A nanobody against an archaeal DUF3368 protein

The surface we are looking at is almost entirely helical. Its middle is made of glycines and hydrophobic side chains, with charged and polar residues around the edges. It belongs to a DUF3368 domain-containing protein from Archaea, and the binder covering it is a 118-residue nanobody.

Here is the target, which may be one domain of a longer protein: METLIRRFENSENIDSKVLEEEIVFLAKNLEILRITGKISNDAFLDAGMIQGGLSIISNLLSQGLKTQDVKGQLKRLKDKSIVLGNSYPELDQLIESMR

And here is the starting nanobody: QVQLQESGGGLVQAGGSLRLSCAASGTISSINYMGWYRQAPGKEREFVATIDRGGSTDYADSVKGRFTISRDNAKNTVYLQMNSLKPEDTAVYYCAVLVSGIRFKLYWGQGTQVTVSS

Predicted complex (target, then binder):
Amino acid sequence: METLIRRFENSENIDSKVLEEEIVFLAKNLEILRITGKISNDAFLDAGMIQGGLSIISNLLSQGLKTQDVKGQLKRLKDKSIVLGNSYPELDQLIESMR
Amino acid sequence: QVQLQESGGGLVQAGGSLRLSCAASGTISSINYMGWYRQAPGKEREFVATIDRGGSTDYADSVKGRFTISRDNAKNTVYLQMNSLKPEDTAVYYCAVLVSGIRFKLYWGQGTQVTVSS
Repeated sequence: METLIRRFENSENIDSKVLEEEIVFLAKNLEILRITGKISNDAFLDAGMIQGGLSIISNLLSQGLKTQDVKGQLKRLKDKSIVLGNSYPELDQLIESMR
Repeated sequence: QVQLQESGGGLVQAGGSLRLSCAASGTISSINYMGWYRQAPGKEREFVATIDRGGSTDYADSVKGRFTISRDNAKNTVYLQMNSLKPEDTAVYYCAVLVSGIRFKLYWGQGTQVTVSS
């Protein structure tokens, strides 16, 4: 989760299409990891907070907000993803290995 | 599907209070994330407040100390208590709800009008 968010953290201009593609990747692979038992249901639900926050950011950018208008929300999601990694240490690697 | 029903909007004088509610109904396994956004005439939709499944809250700087978000998980309902209302708070308020099931889905309400007169 943290690795995905870090790709956008320092971007001066977040392309909402690129962000949406990453959200689709995240959603698909979280579902696969849950169904195959690689992550718990609690891990899946907690990761959903990050997916939901990114979906809102993508929606706002597509409505015309600028990258600077969403940076605060993105930083808060990054901080949440770090906390998530403390609870589920393998989750970021599991997701990134599916690229 | 999930339906969202906002209520509690209306006309209020500056300095007054309103409490918004957003009730989710339909096929709901669990609600992960809930929030409030608003859109004033001629402006872009903006973040107001969110509450996650663990109860952690976040607020826009313009509403901190005046607005309080809360949730009732038994009723699948999110609330926004708005105190010390100002004319600049005039907007359509939308709730946003992330529902978990086979996959996560984000839902938006139809909006409720809040008008703060001077």

Residues are numbered sequentially along each chain, with no antibody numbering scheme. The structures and binding outcomes are all computed predictions, with no measured affinities behind them. Each variant is made from the best design so far, the incumbent, and compared with it. Mutations are always in the binder.

We begin in CDR2 with D58L. Carrying it, the binder is predicted to form a weaker interaction than the starting design does. Asp58 makes a salt bridge with the target's Arg76, and with leucine there the binder finds no reliable placement. The likely cost is the lost charge pairing, so Asp58 stays.

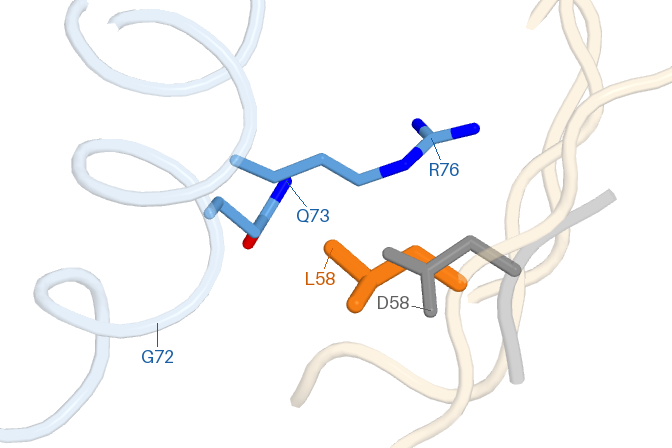
D58L beside the target's Gly72, Gln73 and Arg76, with the old side chain gray, the new one orange and target residues blue. Here and below, any dashes link polar atoms that lie close in one sampled model; a bond that most other predictions lack is treated as absent in the text.

Should we adopt G101D, in CDR3, the target is expected to be held about equally tightly. Gly101 hydrogen-bonds to the target's Arg34 through its backbone, and aspartate does the same. The added side chain makes no contact of its own, and we keep glycine.

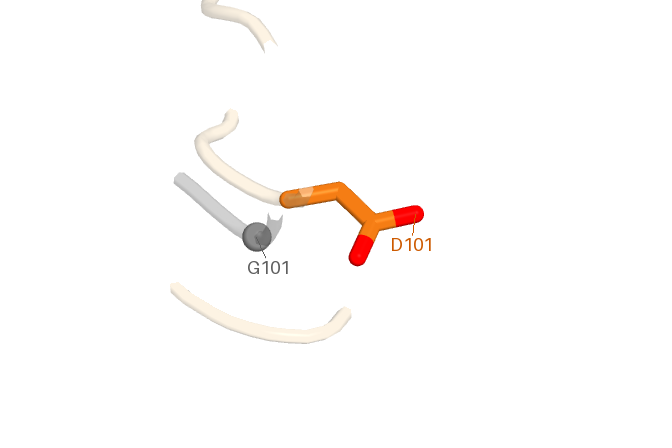
G101D, with no target residue close enough to be drawn.

The sequence containing R53T, in CDR2, is predicted to bind more loosely. Arg53 forms salt bridges with the target's Asp42 and Asp46 and lies against its Leu45. Threonine is short and neutral, so presumably cannot serve that acidic patch, and the modelled complex becomes uncertain.

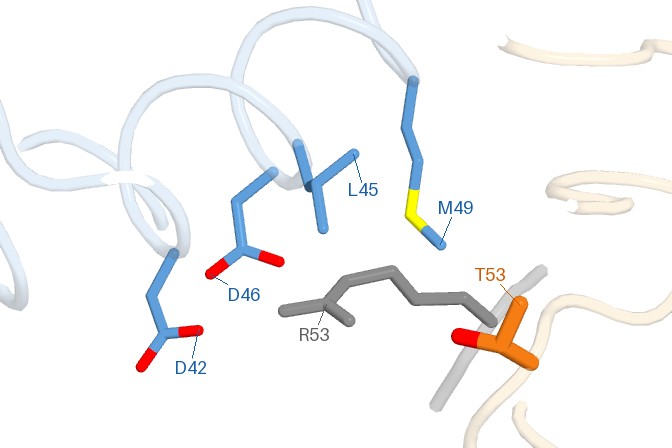
R53T near the target's Asp42, Leu45, Asp46 and Met49.

With R53E at the same position, the computed interaction is weaker than the incumbent's. Again there is no trustworthy pose. Glutamate would offer a negative charge to the target's aspartates, and both substitutions suggest that this design relies on the positive charge. Arg53 remains.

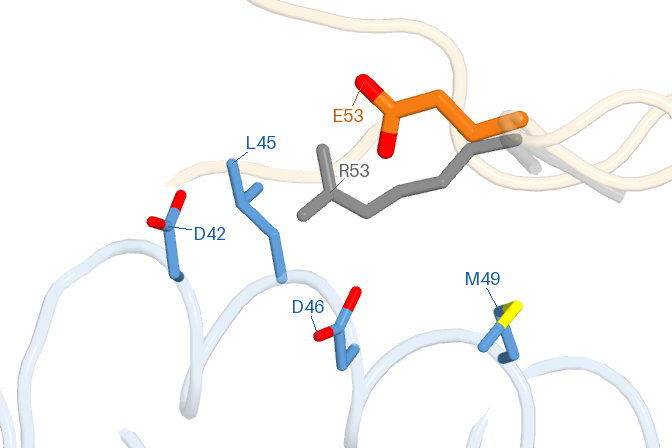
R53E laid onto the earlier design's pose, with the target's Asp42, Leu45, Asp46 and Met49.

Should L98V go into CDR3, we expect the target to be held more tightly. Leucine touches the target's Gly48 and Gly52, whereas valine touches Gly52 and Ile56. The binder's Tyr33 now reaches target Gly53, while its Leu106 meets target Asn59 and its Trp108 hydrogen-bonds to that asparagine. In exchange, some contacts with the target's Arg34, Phe44 and Leu45 go. Glycines leave a helix backbone exposed, and a smaller side chain may let the binder settle closer to it. This variant becomes the incumbent.

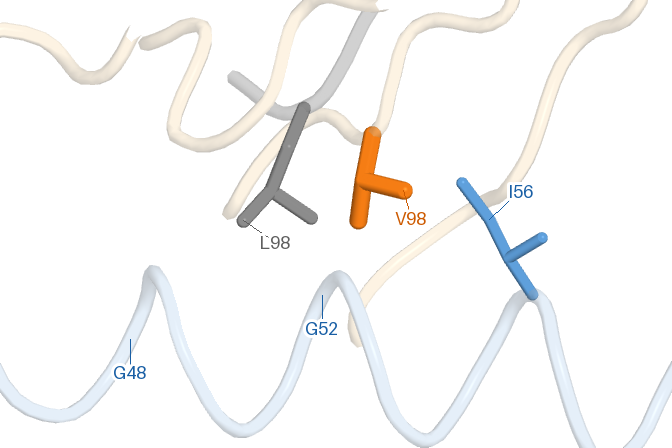
L98V with the target's Gly48, Gly52 and Ile56.

The sequence containing V98H is predicted to bind far more loosely. Where valine fits against the target's Gly52 and Ile56, histidine gives no dependable binding arrangement. A bulky, polar ring is probably too much for this space, and we stay with valine.

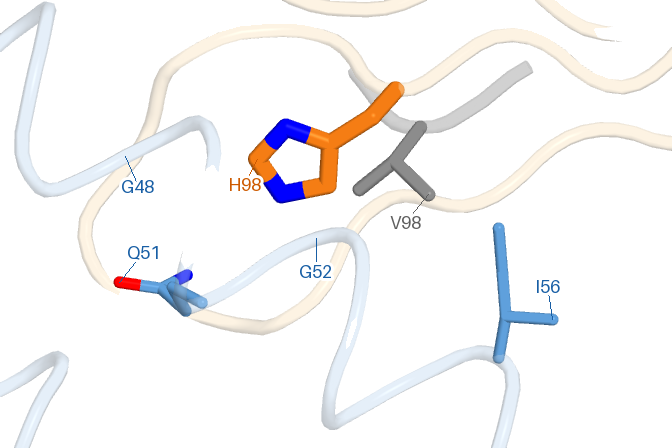
V98H with the target's Gly48, Gln51, Gly52 and Ile56.

Now to CDR1. Carrying Y33R, the binder forms a weaker predicted interaction. Tyr33 lies across the target's Gly52, Gly53 and Ile56. Arginine covers these too and adds a hydrogen bond to the backbone of target Met49. Other hydrogen bonds appear nearby, but the binder's Val98 loses touch with target Gly52. Perhaps a flexible, charged chain suits this flat patch less well than tyrosine, despite the extra bonds.

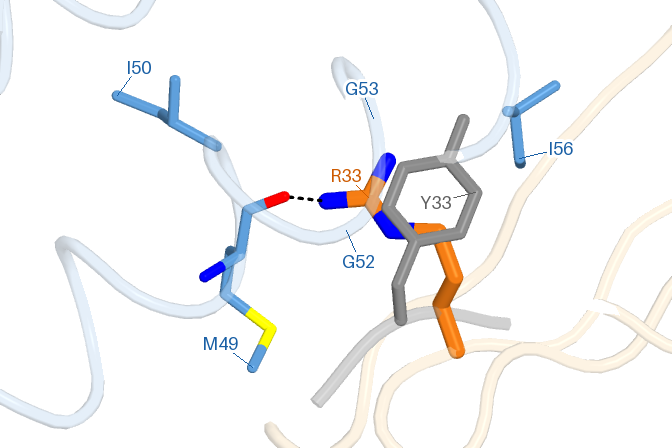
Y33R with the target's Met49, Gly52, Gly53 and Ile56.

Should we take Y33F instead, the modelled hold on the target is far weaker. Only a hydroxyl is removed, yet the binder no longer docks convincingly over the target's Gly52, Gly53 and Ile56. Tyrosine shows no hydrogen bond to the target, so the contacts do not explain this. We keep Tyr33.

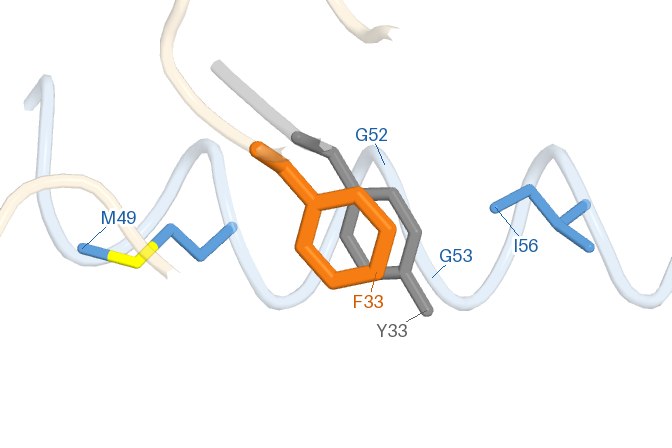
Y33F with the target's Met49, Gly52, Gly53 and Ile56.

The sequence containing G54L, in CDR2, binds with essentially unchanged predicted tightness. Glycine has no lasting contact with the target, and leucine only grazes its Asp46. The position seems too peripheral for a hydrophobic group to help, and the mutation is left behind.

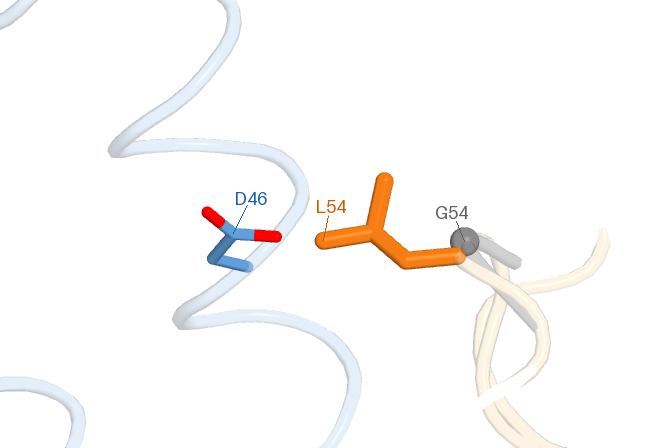
G54L next to the target's Asp46.

Carrying L106P, in CDR3, the binder is predicted to form a far stronger interaction. Leucine rests on the target's Ile56 and Asn59, and proline keeps those contacts while adding Ser55. The binder's Val98 also reaches target Ser55, its Phe104 meets target Val24, and its Asn32 hydrogen-bonds to the backbone of target Gly48. Proline restricts the backbone, so it may hold the loop in a shape that fits the helix. This is our new incumbent.

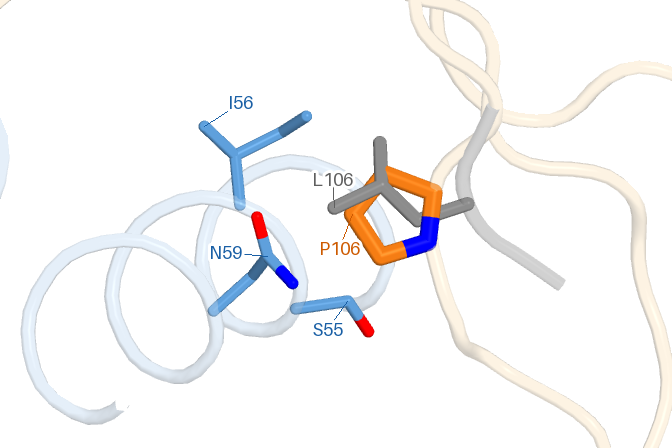
L106P with the target's Ser55, Ile56 and Asn59.

Should P106T follow, the target is expected to be held far more weakly. Of proline's partners on the target, Ser55, Ile56 and Asn59, threonine keeps only Ile56. The pose shifts: the binder's Phe104 picks up target Phe44 and Gly48, and its Tyr33 leaves target Gly52. That suggests the ring's shape and rigidity matter more than small size alone. Proline stays.

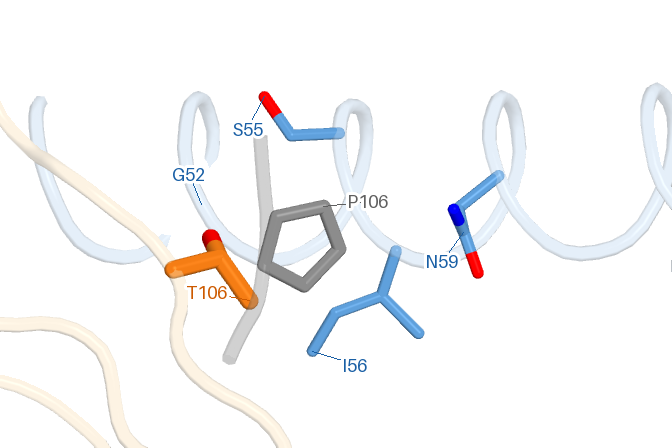
P106T with the target's Gly52, Ser55, Ile56 and Asn59.

The sequence containing Y33V is computed to bind far more loosely. In the incumbent, Tyr33 spans the target's Met49, Gly52, Gly53 and Ile56, but valine reaches only Met49. The binder's Val98 also loses target Ser55. Valine appears too short to cover the glycine patch, and is dropped.

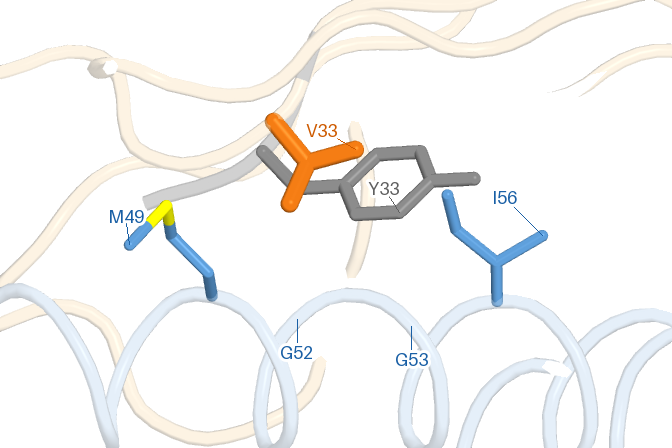
Y33V with the target's Met49, Gly52, Gly53 and Ile56.

Carrying D52N, in CDR2, the binder forms a far stronger predicted interaction. Aspartate simply lies against the target's Met49. Asparagine keeps that contact, touches Leu45, and hydrogen-bonds to the Leu45 backbone and to Asp46. The binder's Ser56 also bonds to target Asp46, and its Asn32 moves from target Gly48 to Leu45. The likely reason is that an amide can donate hydrogen bonds, whereas a carboxylate cannot and is repelled by an acidic neighbor. This variant takes over as incumbent.

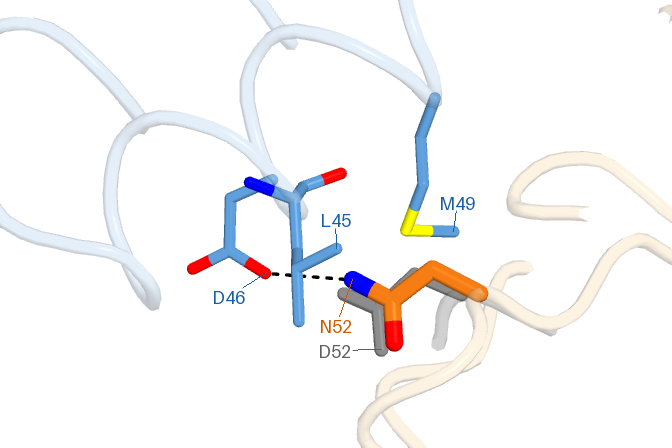
D52N, with the old binder laid onto the new pose, beside the target's Leu45, Asp46 and Met49.

Should V98I be adopted, the predicted hold on the target weakens. Valine touches the target's Gly52 and Ser55, while isoleucine retains only Gly52. The binder's Asn32 also loses its grip on target Leu45. As with leucine and histidine, the larger side chain may be propping the surfaces apart, so valine remains.

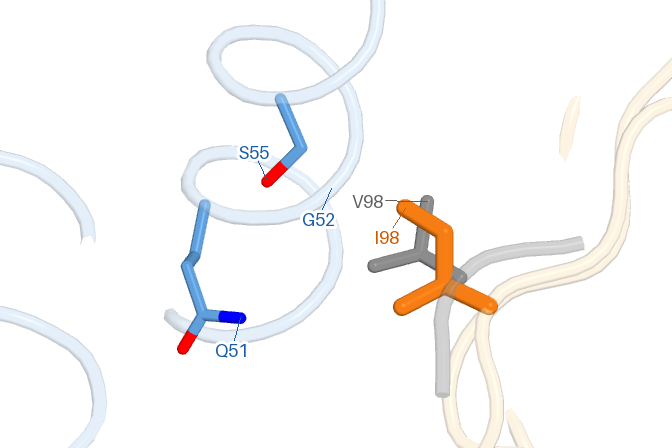
V98I with the target's Gln51, Gly52 and Ser55.

The sequence containing S56T, in CDR2, is predicted to bind about as tightly as the incumbent. Both side chains have a hydroxyl, and both hydrogen-bond to the target's Asp46. Threonine adds a contact with target Met49 to no clear benefit, and we keep serine.

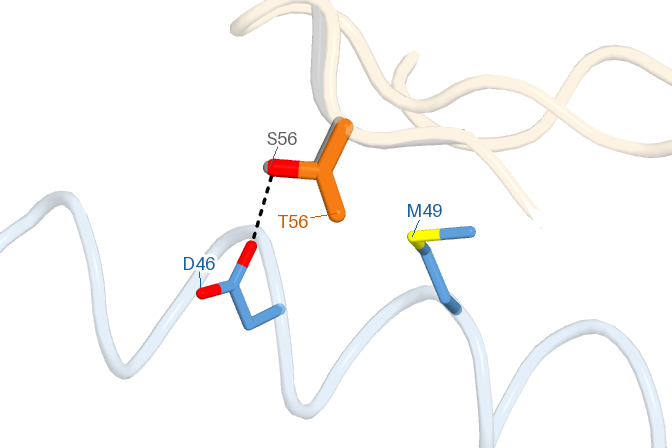
S56T with the target's Asp46 and Met49.

With N32D, in CDR1, the binder's computed interaction is far weaker. Asn32 sits against the target's Leu45 and hydrogen-bonds to its backbone, while aspartate makes no persistent contact. Farther off, the binder's Arg103 loses contacts with target Glu20 and Glu21. A backbone carbonyl needs a donor, which probably explains why the acid cannot stand in for the amide. Asn32 stays.

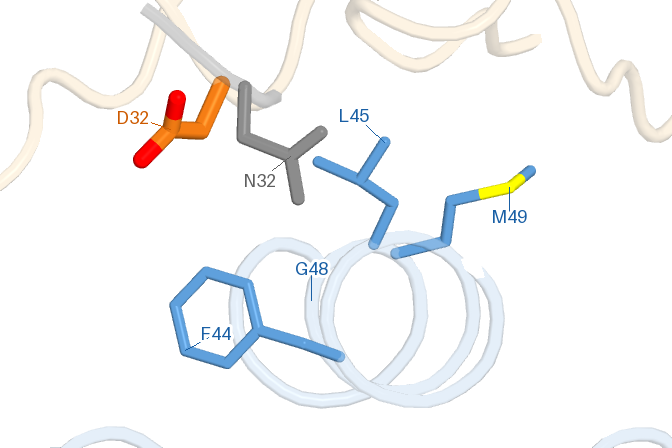
N32D with the target's Phe44, Leu45, Gly48 and Met49.

Should we introduce I51V, in CDR2, the target is expected to be held about equally tightly. Isoleucine just brushes the target's Met49, and valine has no regular contact. The binder's Arg103 also stops lying against target Glu20, apparently at little cost. The incumbent is unchanged.

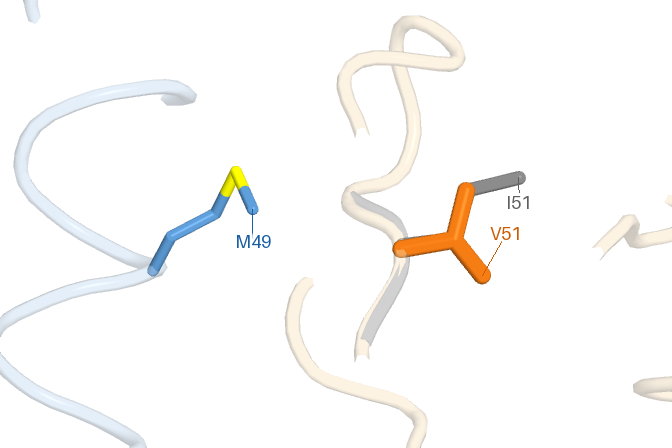
I51V near the target's Met49.

The sequence containing Y33S is predicted to bind far more loosely. Tyrosine's broad coverage of the target's Met49, Gly52, Gly53 and Ile56 shrinks to a faint touch on Gly52. Other residues find new contacts, but the binder's Arg103 loses its salt bridge with target Glu20. A hydroxyl without the ring's reach seems insufficient, and tyrosine is retained.

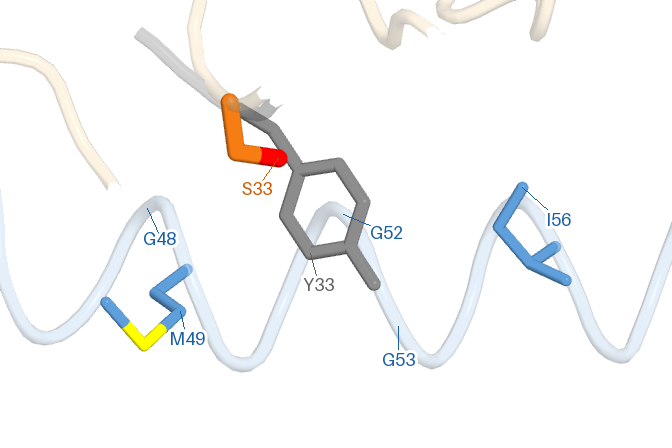
Y33S with the target's Met49, Gly52, Gly53 and Ile56.

Carrying N52H, the binder is predicted to form a far weaker interaction. Histidine preserves asparagine's contacts with the target's Leu45 and Met49, including the backbone hydrogen bond, but loses the bond to Asp46. The binder's Asn32 also comes away from target Leu45. The larger ring plausibly disturbs a network that the amide fits, so we keep Asn52.

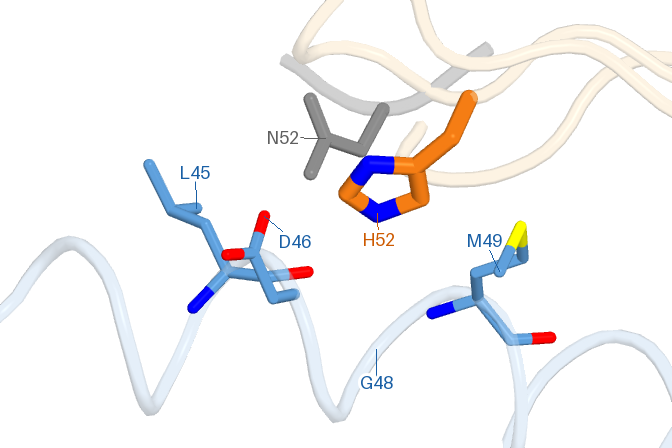
N52H with the target's Leu45, Asp46, Gly48 and Met49.

That leaves the best design overall, which carries L98V, L106P and D52N and is predicted to bind far more tightly than the start, with a confidently modelled interface.

Here is its sequence: QVQLQESGGGLVQAGGSLRLSCAASGTISSINYMGWYRQAPGKEREFVATINRGGSTDYADSVKGRFTISRDNAKNTVYLQMNSLKPEDTAVYYCAVVVSGIRFKPYWGQGTQVTVSS

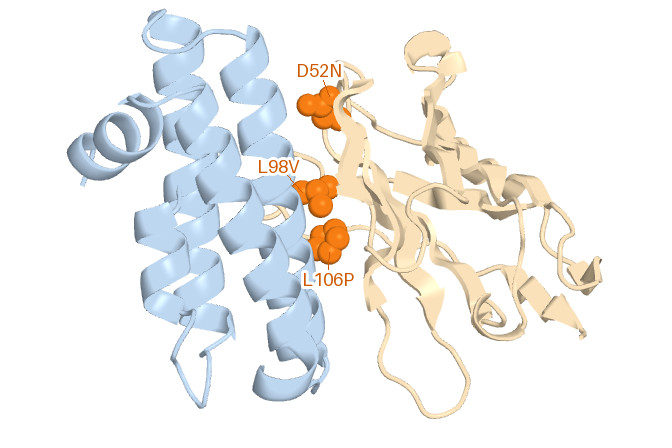
The whole final complex, with the target pale blue, the binder pale orange and the side chains that differ from the start as orange spheres.

So what does this target want? Over its central helix, from Met49 through Gly52 and Gly53 to Asn59, the predictions favor a close fit: tyrosine at binder position 33, a compact valine at 98 and a rigid proline at 106. Around the target's Leu45 and Asp46, they favor neutral hydrogen-bond donors, with asparagines at binder positions 32 and 52 and serine or threonine at 56.

At the edges, they favor complementary charge. The binder's Asp58 pairs with target Arg76 and Lys80, and its Arg103 and Lys105, though never mutated, meet the acidic patch at target Glu20 and Glu21. Arginine is also preferred at binder position 53, on the evidence of the starting design, although it is not among the final contacts.

The predictions argue against acids at binder positions 32, 52 and 53, histidine at 52, larger side chains at 98, and giving up Tyr33, Asp58 or Pro106. Even a change as small as a hydroxyl or a methyl can lower the predicted affinity in the center, while the substitutions tried at the peripheral positions 51, 54 and 101 make little difference.